# Reading an antibody interface with chorismate mutase

The starting design is an antibody Fv that sits against a helical face of bacterial chorismate mutase. All structures and binding effects described here are computed predictions, not laboratory measurements.

Starting design: VH: EVQLVESGGGLVQPGKSLKLSCEASGFTSDFDIMHWVRQAPGRGLESVAYIGLTESLTKYADAVKGRFTVSRDNAKNLLFLQMNILKSEDTAMYYCAREAPLTYYWGQGTMVTVSS VL: DIQMTQSPSSLPASLGDRVTINCQASQDIGKFLNWYQQKPGKAPKLLIYYADYLQDGVPSRFSGSGSGRDSSFTISSLESEDIGSYYCQQTRDHLITFGPGTKLEIK

Target: MSKKEIDKIRKGIDKIDLQLLYLFNRRAELVLEMAKTKVKIGEKLFDPKRERDVFVSITEKNPGPLSPDAIVRLYERIIDESRRLERTEVYDKEKE

Backbone model:
């Protein structure tokens, strides 16, 4: 595999990383919208049934090559960061 | 095939109101960030409004703040721009633009002429 | 709002020339910058995204570079179909903003 071929593959990965970055932030915007709505109607932010449904869904739809366990670990991190964002942008700002 | 079609432009007197629409079709995503961008005759592109995936996040250019309101109906794939207290400097071609990860999709525009 | 400037505003050039257009942002935008071509009466067409990535279907004679506050756009060898106006666009903020444009003309 030539250096030019490696550079071409790297550029392809970079394009995918830009798409992932966009989608992570698009997902985060909806998460914040949901959190603001839940605060307004008095519902709690943590929804363990919803989290389980997400894990079942992504595992069922996963075509690979990432394993089901790898996909679950990635989504655990995404959900953890979403909770951190909700706390910072919704919960903490409501106390002001 | 994806398509954005603006409508609602026309000739209107200063101080009056006009509501623009943009209909999206053929997109696989139900939610995308949308923009209104205008271009006065013989002039450059000027962003007018930003709307996030819902109506909870909007931004406006200083020239239109307090006069224009962007809104959306995601169930119908519609984007709107309510333009109040129109001025001659609002005369322009108005485009809707749909943001995607690596590109922007544009409509062909609808012309608004504000003249007495 | 992030303000964008662009130079030159008008660019007469001959076929085959190397053409360069510069763009400057009022603050650091990293590589969150696009370049558009616009023909009279048409919607803008995206040529370059993320400062230096060529959009699919765009000829390789077009290129972009830069990061931070300064970016440039280059046509390596001007062709007659390249006549039109060119705009830089920052995509760092929610409210996108454009440079004032460069009108590219055959001299």
């Amino acid at each position: 595999m030539s250096k030019k071929e490696i550079d071409k593959i790297r550029k392809g990965i970079d394009k995918i990383d830009l798409q992932l970055l966009y989608l992570f932030n698009r997902r985060a915007e909806l998460v914040l919208e949901m959190a603001k709505t839940k605060v307004k109607i008095g519902e709690k932010l943590f929804d363990p049934k919803r989290e389980r449904d997400v894990f079942v869904s992504i595992t069922e739809k996963n075509p690979g090559p990432l394993s089901p366990d790898a996909i679950v670990r990635l989504y655990e991190r995404i959900i953890d960061e979403s909770r951190r964002l909700e706390r910072t942008e919704v919960y903490d700002k409501e106390k002001e | 095939e994806v398509q954005l079609v603006e409508s609602g432009g026309g000739l209107v007197q200063p101080g009056k109101s006009l509501k623009l629409s943009c209909e999206a079709s053929g997109f696989t995503s139900d939610f995308d960030i949308m923009h209104w961008v205008r271009q006065a005759p013989g002039r450059g592109l000027e962003s007018v409004a930003y709307i996030g995936l819902t109506e909870s996040l909007t931004k406006y250019a200083d020239a239109v703040k307090g006069r224009f309101t962007v809104s959306r109906d995601n169930a119908k794939n519609l984007l709107f721009l309510q333009m109040n207290i129109l001025k001659s400097e609002d005369t322009a071609m108005y485009y809707c633009a749909r943001e995607a990860p690596l590109t922007y999709y544009w409509g062909q525009g609808t012309m608004v002429t504000v003249s007495s | 709002d992030i303000q964008m400037t662009q130079s030159p505003s008008s660019l007469p050039a001959s076929l085959g020339d190397r053409v360069t257009i510069n763009c400057q942002a009022s603050q650091d935008i990293g590589k969150f910058l696009n370049w558009y071509q616009q023909k009279p009466g048409k919607a803008p067409k995206l040529l370059i995204y993320y400062a230096d990535y060529l959009q699919d279907g765009v000829p390789s004679r077009f290129s972009g570079s830069g990061s931070g506050r300064d970016s440039s756009f280059t046509i390596s060898s001007l062709e007659s179909e390249d006549i039109g106006s060119y705009y830089c666009q920052q995509t760092r903020d929610h409210l996108i903003t454009f440079g004032p444009g460069t009108k590219l003309e055959i001299k």

Numbering is sequential along each chain. Binder residues are marked VH or VL; unmarked residues are the target's.

In CDR-H1, VH Ser29, VH Phe31 and VH Asp32 make polar contacts with Arg26. CDR-H2 lies over Glu29, Leu30 and Glu33, CDR-H3 covers Leu18, Gln19 and Tyr22, and CDR-L2 meets Asp14, Lys15 and Leu18. This design is the first running best.

## Trial 1: VH p.Asp30Glu

Q: Would this swap improve on the running best?

A: Yes, an improvement is predicted, and the swap is kept. Neither acid steadily touches the target, and although hydrogen bonds and packing shift elsewhere, the contacts offer no clear explanation.

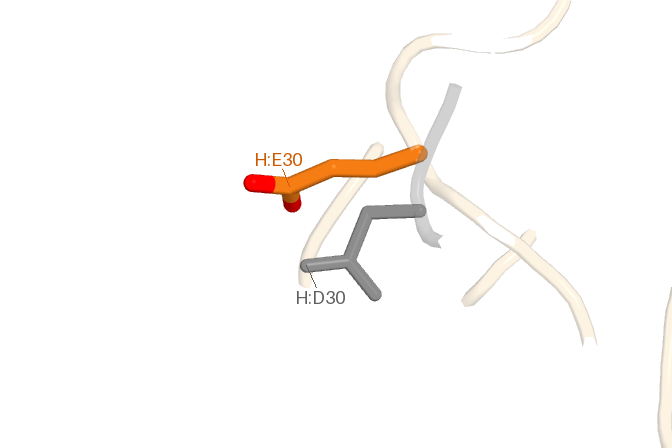
VH p.Asp30Glu, old side chain gray and new orange; target residues, blue in close-ups, are too distant to appear here. Only one of the repeated predictions is pictured each time, with dashes for its possible hydrogen bonds; the text counts only contacts that most of the models share.

## Trial 2: VH p.Leu53Phe

Q: What is the predicted effect on complex formation?

A: It is favoured, so the swap stays. Phenylalanine preserves leucine's packing against Leu30, and a backbone hydrogen bond to Glu33 appears. The larger hydrophobic group may seat CDR-H2 better.

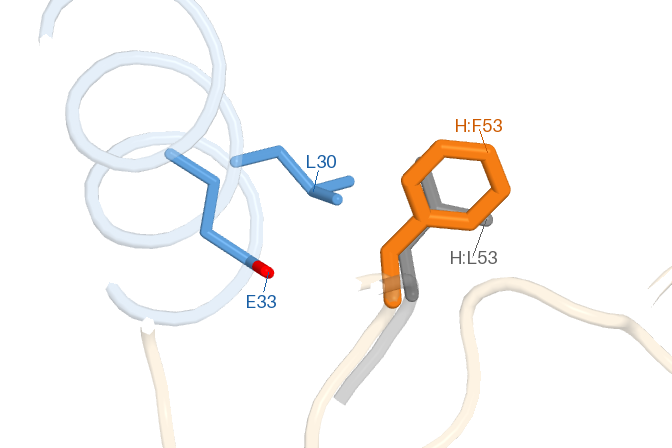
VH p.Leu53Phe beside target Leu30 and Glu33.

## Trial 3: VH p.Thr54Ala, VH p.Leu57Glu, VL p.Tyr49Val

Q: Might these swaps make a weaker binder?

A: Yes, far weaker by prediction, and they are dropped. Previously, VH Thr54 hydrogen-bonds to Glu33, VH Leu57 rests against Glu29 and Glu33, and framework VL Tyr49 grazes Lys15. The variant cannot be placed reliably. A lost hydroxyl or repulsion between acids could contribute, but neither is isolated.

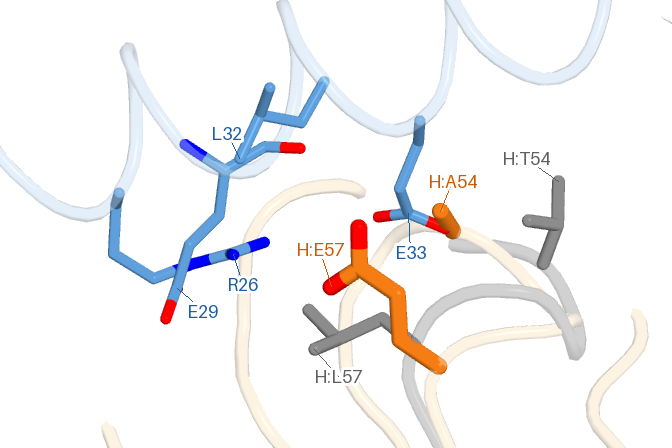
VH p.Leu57Glu and VH p.Thr54Ala laid onto the earlier pose, with target Arg26, Glu29, Leu32 and Glu33.

## Trial 4: VH p.Asp32Leu

Q: If the binder carried this swap, would binding strengthen?

A: No, predicted binding weakens greatly, so aspartate stays. It only brushes Arg26, but leucine makes no steady contact, and backbone hydrogen bonds to Arg26 and Glu33 disappear elsewhere. The acid may help position the loops.

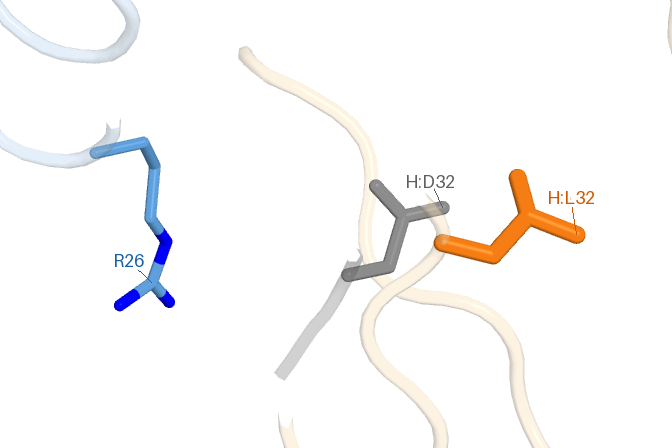
VH p.Asp32Leu near target Arg26.

## Trial 5: VH p.Leu102Gly, VL p.Tyr49His

Q: Would adopting this pair improve the design?

A: No, a large setback is predicted, and neither is kept. Glycine removes the CDR-H3 side chain lying against Lys15 and Gln19, while histidine replaces a marginal Lys15 contact. No dependable pose emerges, and the blame cannot be divided.

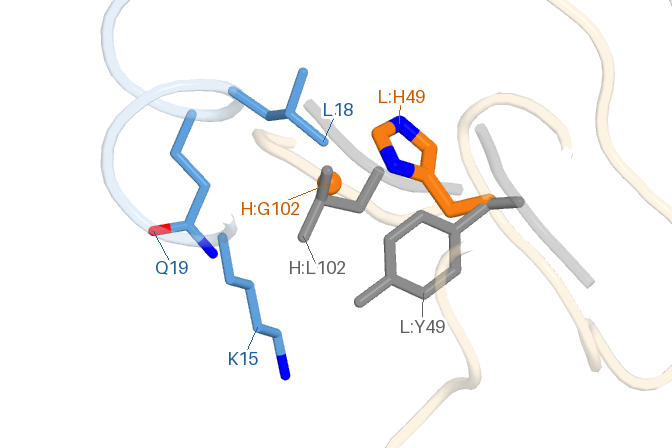
VH p.Leu102Gly and VL p.Tyr49His with target Lys15, Leu18 and Gln19.

## Trial 6: VH p.Ser56Met, VL p.Tyr53Trp

Q: How is complex formation expected to respond?

A: It is predicted to be favoured, and both swaps carry forward. Where serine skims Glu33 and Lys36, methionine packs against both and reaches Lys40. Tryptophan retains Lys15 and Leu18 and adds Asp14, while VH Leu102 and VL Phe32 also close onto Leu18. Broader packing probably helps, though either swap could be responsible.

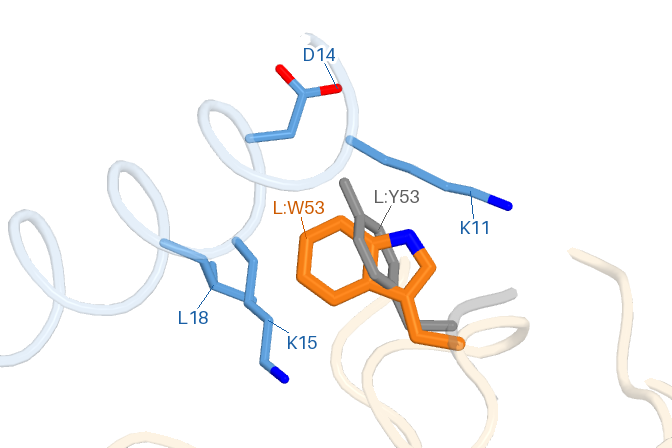
VL p.Tyr53Trp with target Lys11, Asp14, Lys15 and Leu18.

## Trial 7: VH p.Leu102Tyr

Q: Could you tell me whether this weakens the binder?

A: Yes, modelled binding is weaker, so leucine remains. Tyrosine keeps Leu18 but trades Lys15 and Gln19 for Tyr22, suggesting that a compact aliphatic group fits this patch better.

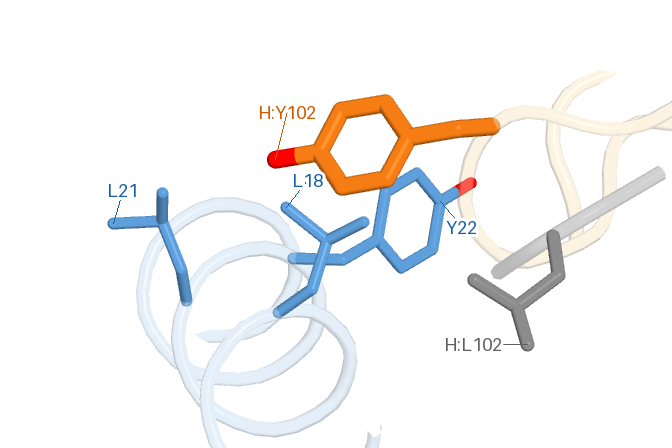
VH p.Leu102Tyr, the old binder laid onto the new pose, with target Leu18, Leu21 and Tyr22.

## Trial 8: VL p.Tyr49Trp, VL p.Asp56Glu

Q: With these swaps, would binding get stronger?

A: No, it is expected to weaken, and both are discarded. Tyrosine by now hydrogen-bonds to Lys15, whereas tryptophan only packs there. Glutamate loses aspartate's faint contact with that lysine, and VH Leu102 lets go of it too. Poorer engagement of Lys15 may explain the pair's cost.

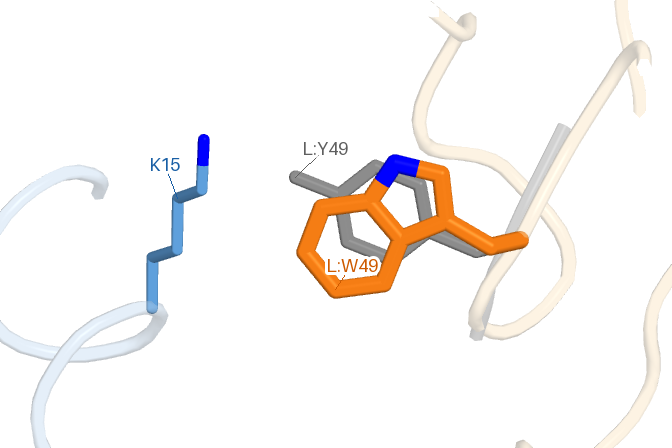
VL p.Tyr49Trp beside target Lys15.

## Trial 9: VH p.Thr54Ser

Q: Would this variant improve on the running best?

A: No, the prediction is a lateral change, and threonine stays. Serine preserves both the backbone and side-chain hydrogen bonds to Glu33, so threonine's methyl group seems dispensable.

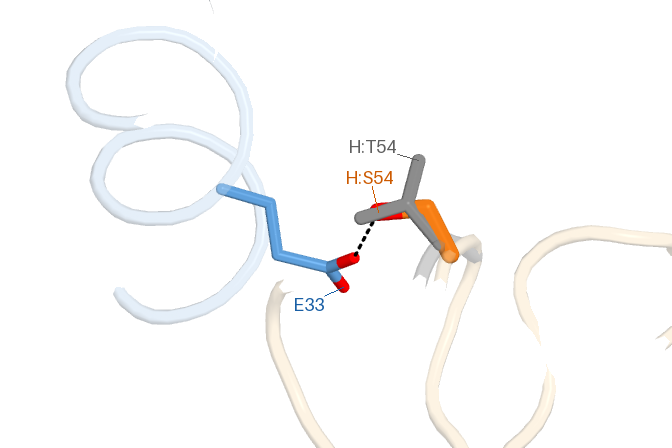
VH p.Thr54Ser beside target Glu33.

## Trial 10: VH p.Leu102Tyr, VL p.Tyr50Asn

Q: What do you predict for complex formation?

A: It is computed to be strongly disfavoured, and the pair is dropped. The new tyrosine again abandons Lys15 and Gln19, though it hydrogen-bonds to the Leu18 backbone. Asparagine still touches Leu18, but packing elsewhere on Leu18, Gln19 and Leu30 is lost. The setback exceeds trial 7's, suggesting that the VL Tyr50 ring matters.

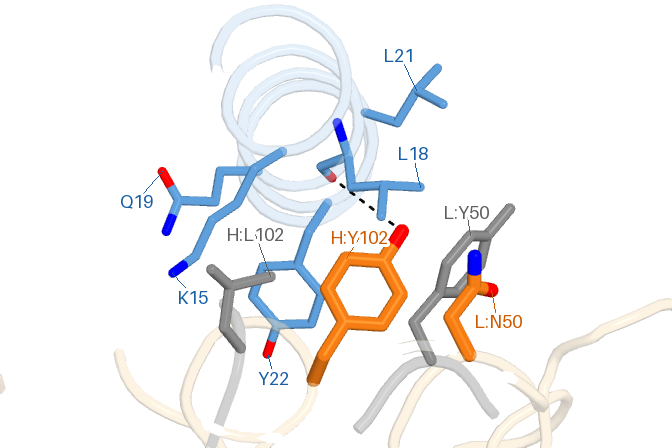
VH p.Leu102Tyr and VL p.Tyr50Asn with target Lys15, Leu18, Gln19, Leu21 and Tyr22.

## Trial 11: VL p.His94Arg

Q: Might this swap weaken the binder?

A: Predicted binding is not weaker, just equivalent, and histidine stays. In CDR-L3, a salt bridge to Glu29 replaces histidine's hydrogen bond and packing there, apparently an even trade.

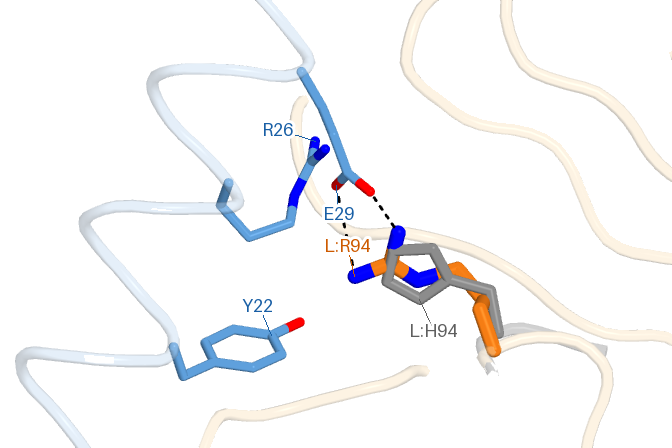
VL p.His94Arg with target Tyr22, Arg26 and Glu29.

## Trial 12: VH p.Leu57Val

Q: If the binder carried valine here, would it bind more strongly?

A: No, predicted binding weakens, so leucine is retained. Valine touches Glu33 but is probably too short to reach Glu29. Nearby, VH Phe53 loses Leu30 and its hydrogen bond to Glu33, and VH Met56 loses Lys40.

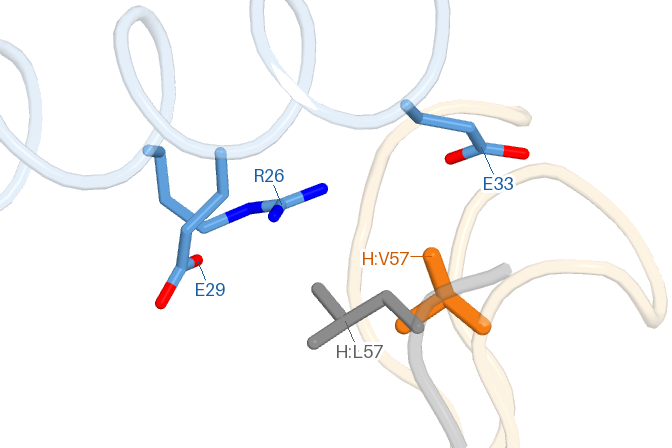
VH p.Leu57Val with target Arg26, Glu29 and Glu33.

## Trial 13: VH p.Thr54Ser, VL p.Asp93Lys, VL p.His94Arg

Q: Would this combination improve on the running best?

A: Yes, an improvement is predicted, and all three are kept. Serine maintains the Glu33 hydrogen bonds, and arginine forms a salt bridge with Glu29 despite lying near the positive Arg26. Each makes little difference alone, which points to VL p.Asp93Lys or a joint effect. Neither residue at VL 93 steadily touches the target, so contacts leave the gain unexplained.

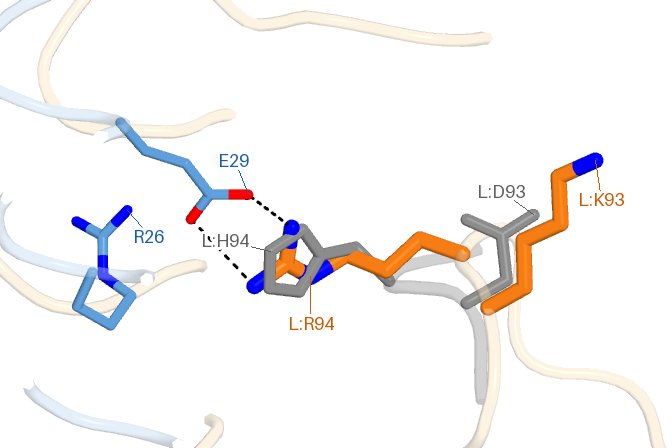
VL p.His94Arg and VL p.Asp93Lys with target Arg26 and Glu29.

## Trial 14: VH p.Ile33Ser, VH p.Gly52Arg, VL p.Arg94Tyr

Q: How should these swaps affect complex formation?

A: It is predicted to be heavily disfavoured, and none is kept. They remove isoleucine's packing surface at Arg26, add bulk where glycine grazes Glu33, and take away the charge paired with Glu29. Any could matter, but the variant has no trustworthy pose to inspect.

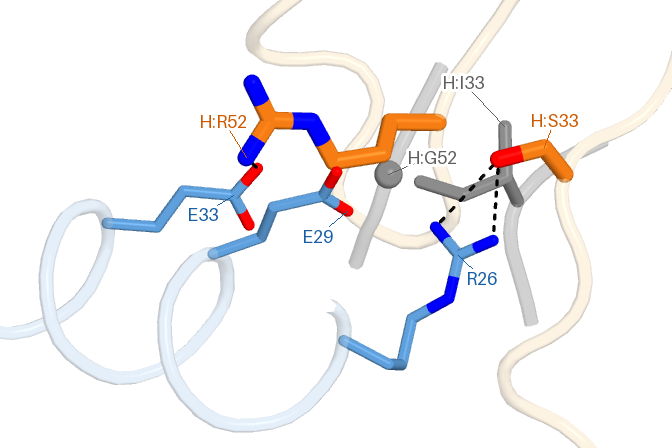
VH p.Gly52Arg and VH p.Ile33Ser with target Arg26, Glu29 and Glu33.

## Trial 15: VH p.Gly52Ser, VL p.Trp53Phe

Q: Could this pair make the binder weaker?

A: Yes, much weaker in the model, so both are dropped. Serine gains a hydrogen bond to Glu33, phenylalanine keeps tryptophan's partners, and VL Asp56 gains a salt bridge to Lys15. However, packing elsewhere on Glu33, Glu29 and Leu18 is lost. Crowding in CDR-H2 or the smaller ring could be responsible.

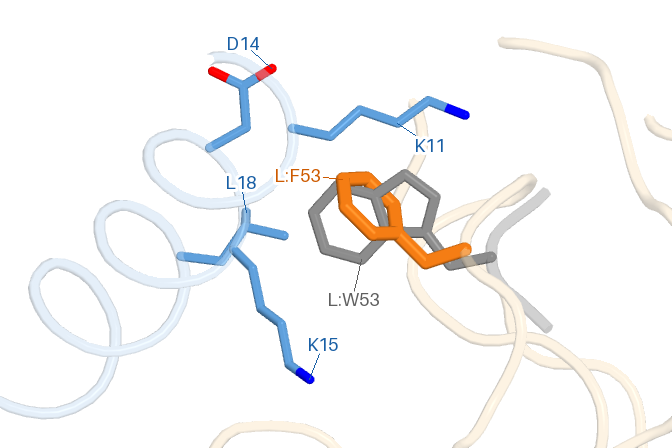
VL p.Trp53Phe with target Lys11, Asp14, Lys15 and Leu18.

## Trial 16: VL p.Arg94Tyr

Q: Would this swap alone strengthen binding?

A: No, predicted binding falls sharply, and arginine stays. Tyrosine loses the Glu29 salt bridge and finds no steady partner, while VH hydrogen bonds rearrange. Since histidine and arginine both engage Glu29, that contact may steady the pose.

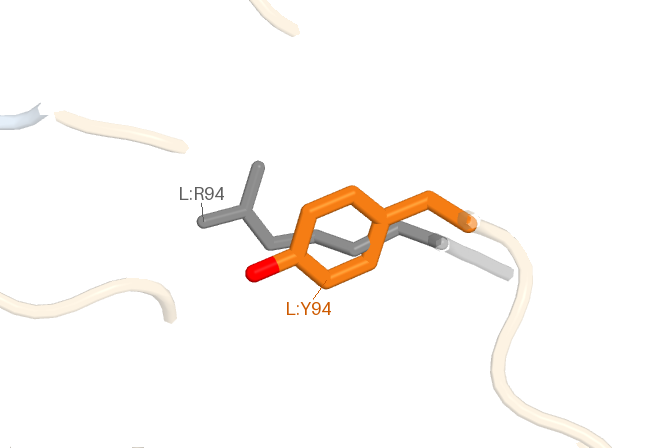
VL p.Arg94Tyr, the old binder laid onto the new pose, with no target residue near enough to draw.

## Trial 17: VH p.Ser54His

Q: Would histidine here improve the design?

A: No, a setback is predicted, so serine remains. Histidine keeps the Glu33 hydrogen bonds, adds packing there and hydrogen-bonds to Thr37. These contacts do not explain the loss, though accommodating the ring may carry a cost.

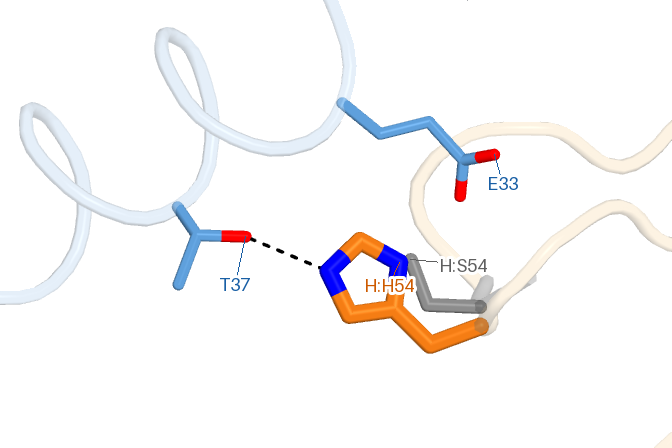
VH p.Ser54His with target Glu33 and Thr37.

## Trial 18: VH p.Gly52Arg, VH p.Ser54Asn

Q: What is the outlook for complex formation?

A: It is predicted to be strongly disfavoured, and both swaps are discarded. Arginine gains a salt bridge to Glu33, but asparagine loses serine's hydrogen bonds, and VH Phe53 and VH Met56 lose their Glu33 contacts. The ion pair apparently cannot make up for a disturbed loop.

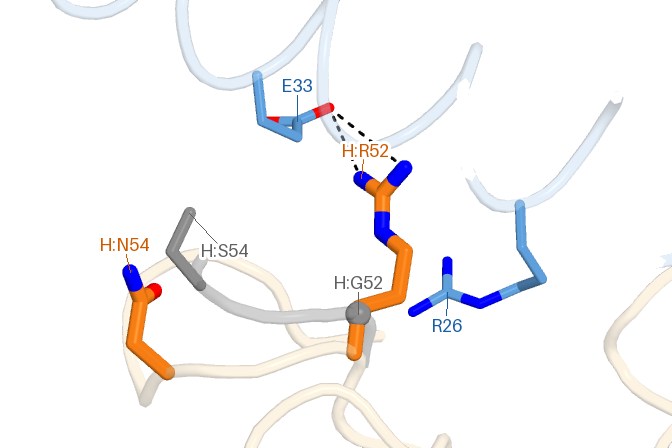
VH p.Gly52Arg and VH p.Ser54Asn with target Arg26 and Glu33.

## What this target wants

The overall best, from trial 13, is predicted to bind far better than the start. Its VH carries p.Asp30Glu, p.Leu53Phe, p.Thr54Ser and p.Ser56Met; its VL carries p.Tyr53Trp, p.Asp93Lys and p.His94Arg.

Final design: VH: EVQLVESGGGLVQPGKSLKLSCEASGFTSEFDIMHWVRQAPGRGLESVAYIGFSEMLTKYADAVKGRFTVSRDNAKNLLFLQMNILKSEDTAMYYCAREAPLTYYWGQGTMVTVSS VL: DIQMTQSPSSLPASLGDRVTINCQASQDIGKFLNWYQQKPGKAPKLLIYYADWLQDGVPSRFSGSGSGRDSSFTISSLESEDIGSYYCQQTRKRLITFGPGTKLEIK

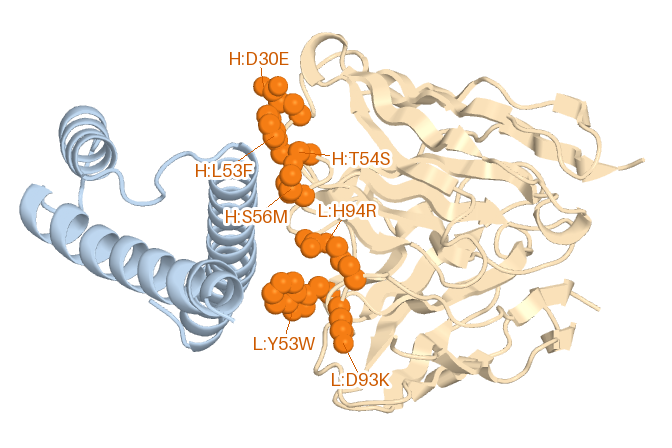
The final complex, target pale blue and binder pale orange, with changed side chains as orange spheres.

Around Lys15, Leu18 and Gln19, the predictions favour leucine at VH 102 alongside the aromatic VL Tyr49, VL Tyr50 and VL Trp53. VH Glu99 and VH Pro101 hold Tyr22, while VH Phe31 and VH Ile33 hold Arg26, with aspartate preferred at VH 32.

Around Glu29 and Glu33, they favour phenylalanine at VH 53, a small hydroxyl side chain at VH 54, long nonpolar side chains at VH 56 and VH 57, and a polar Glu29 partner at VL 94.

They discourage tyrosine at VH 102 or VL 94, leucine at VH 32, histidine at VH 54 and valine at VH 57. Glycine looks safest at VH 52, although its replacements appear only in combinations. A new hydrogen bond or salt bridge is no assurance of better predicted binding, especially when neighbouring contacts are lost.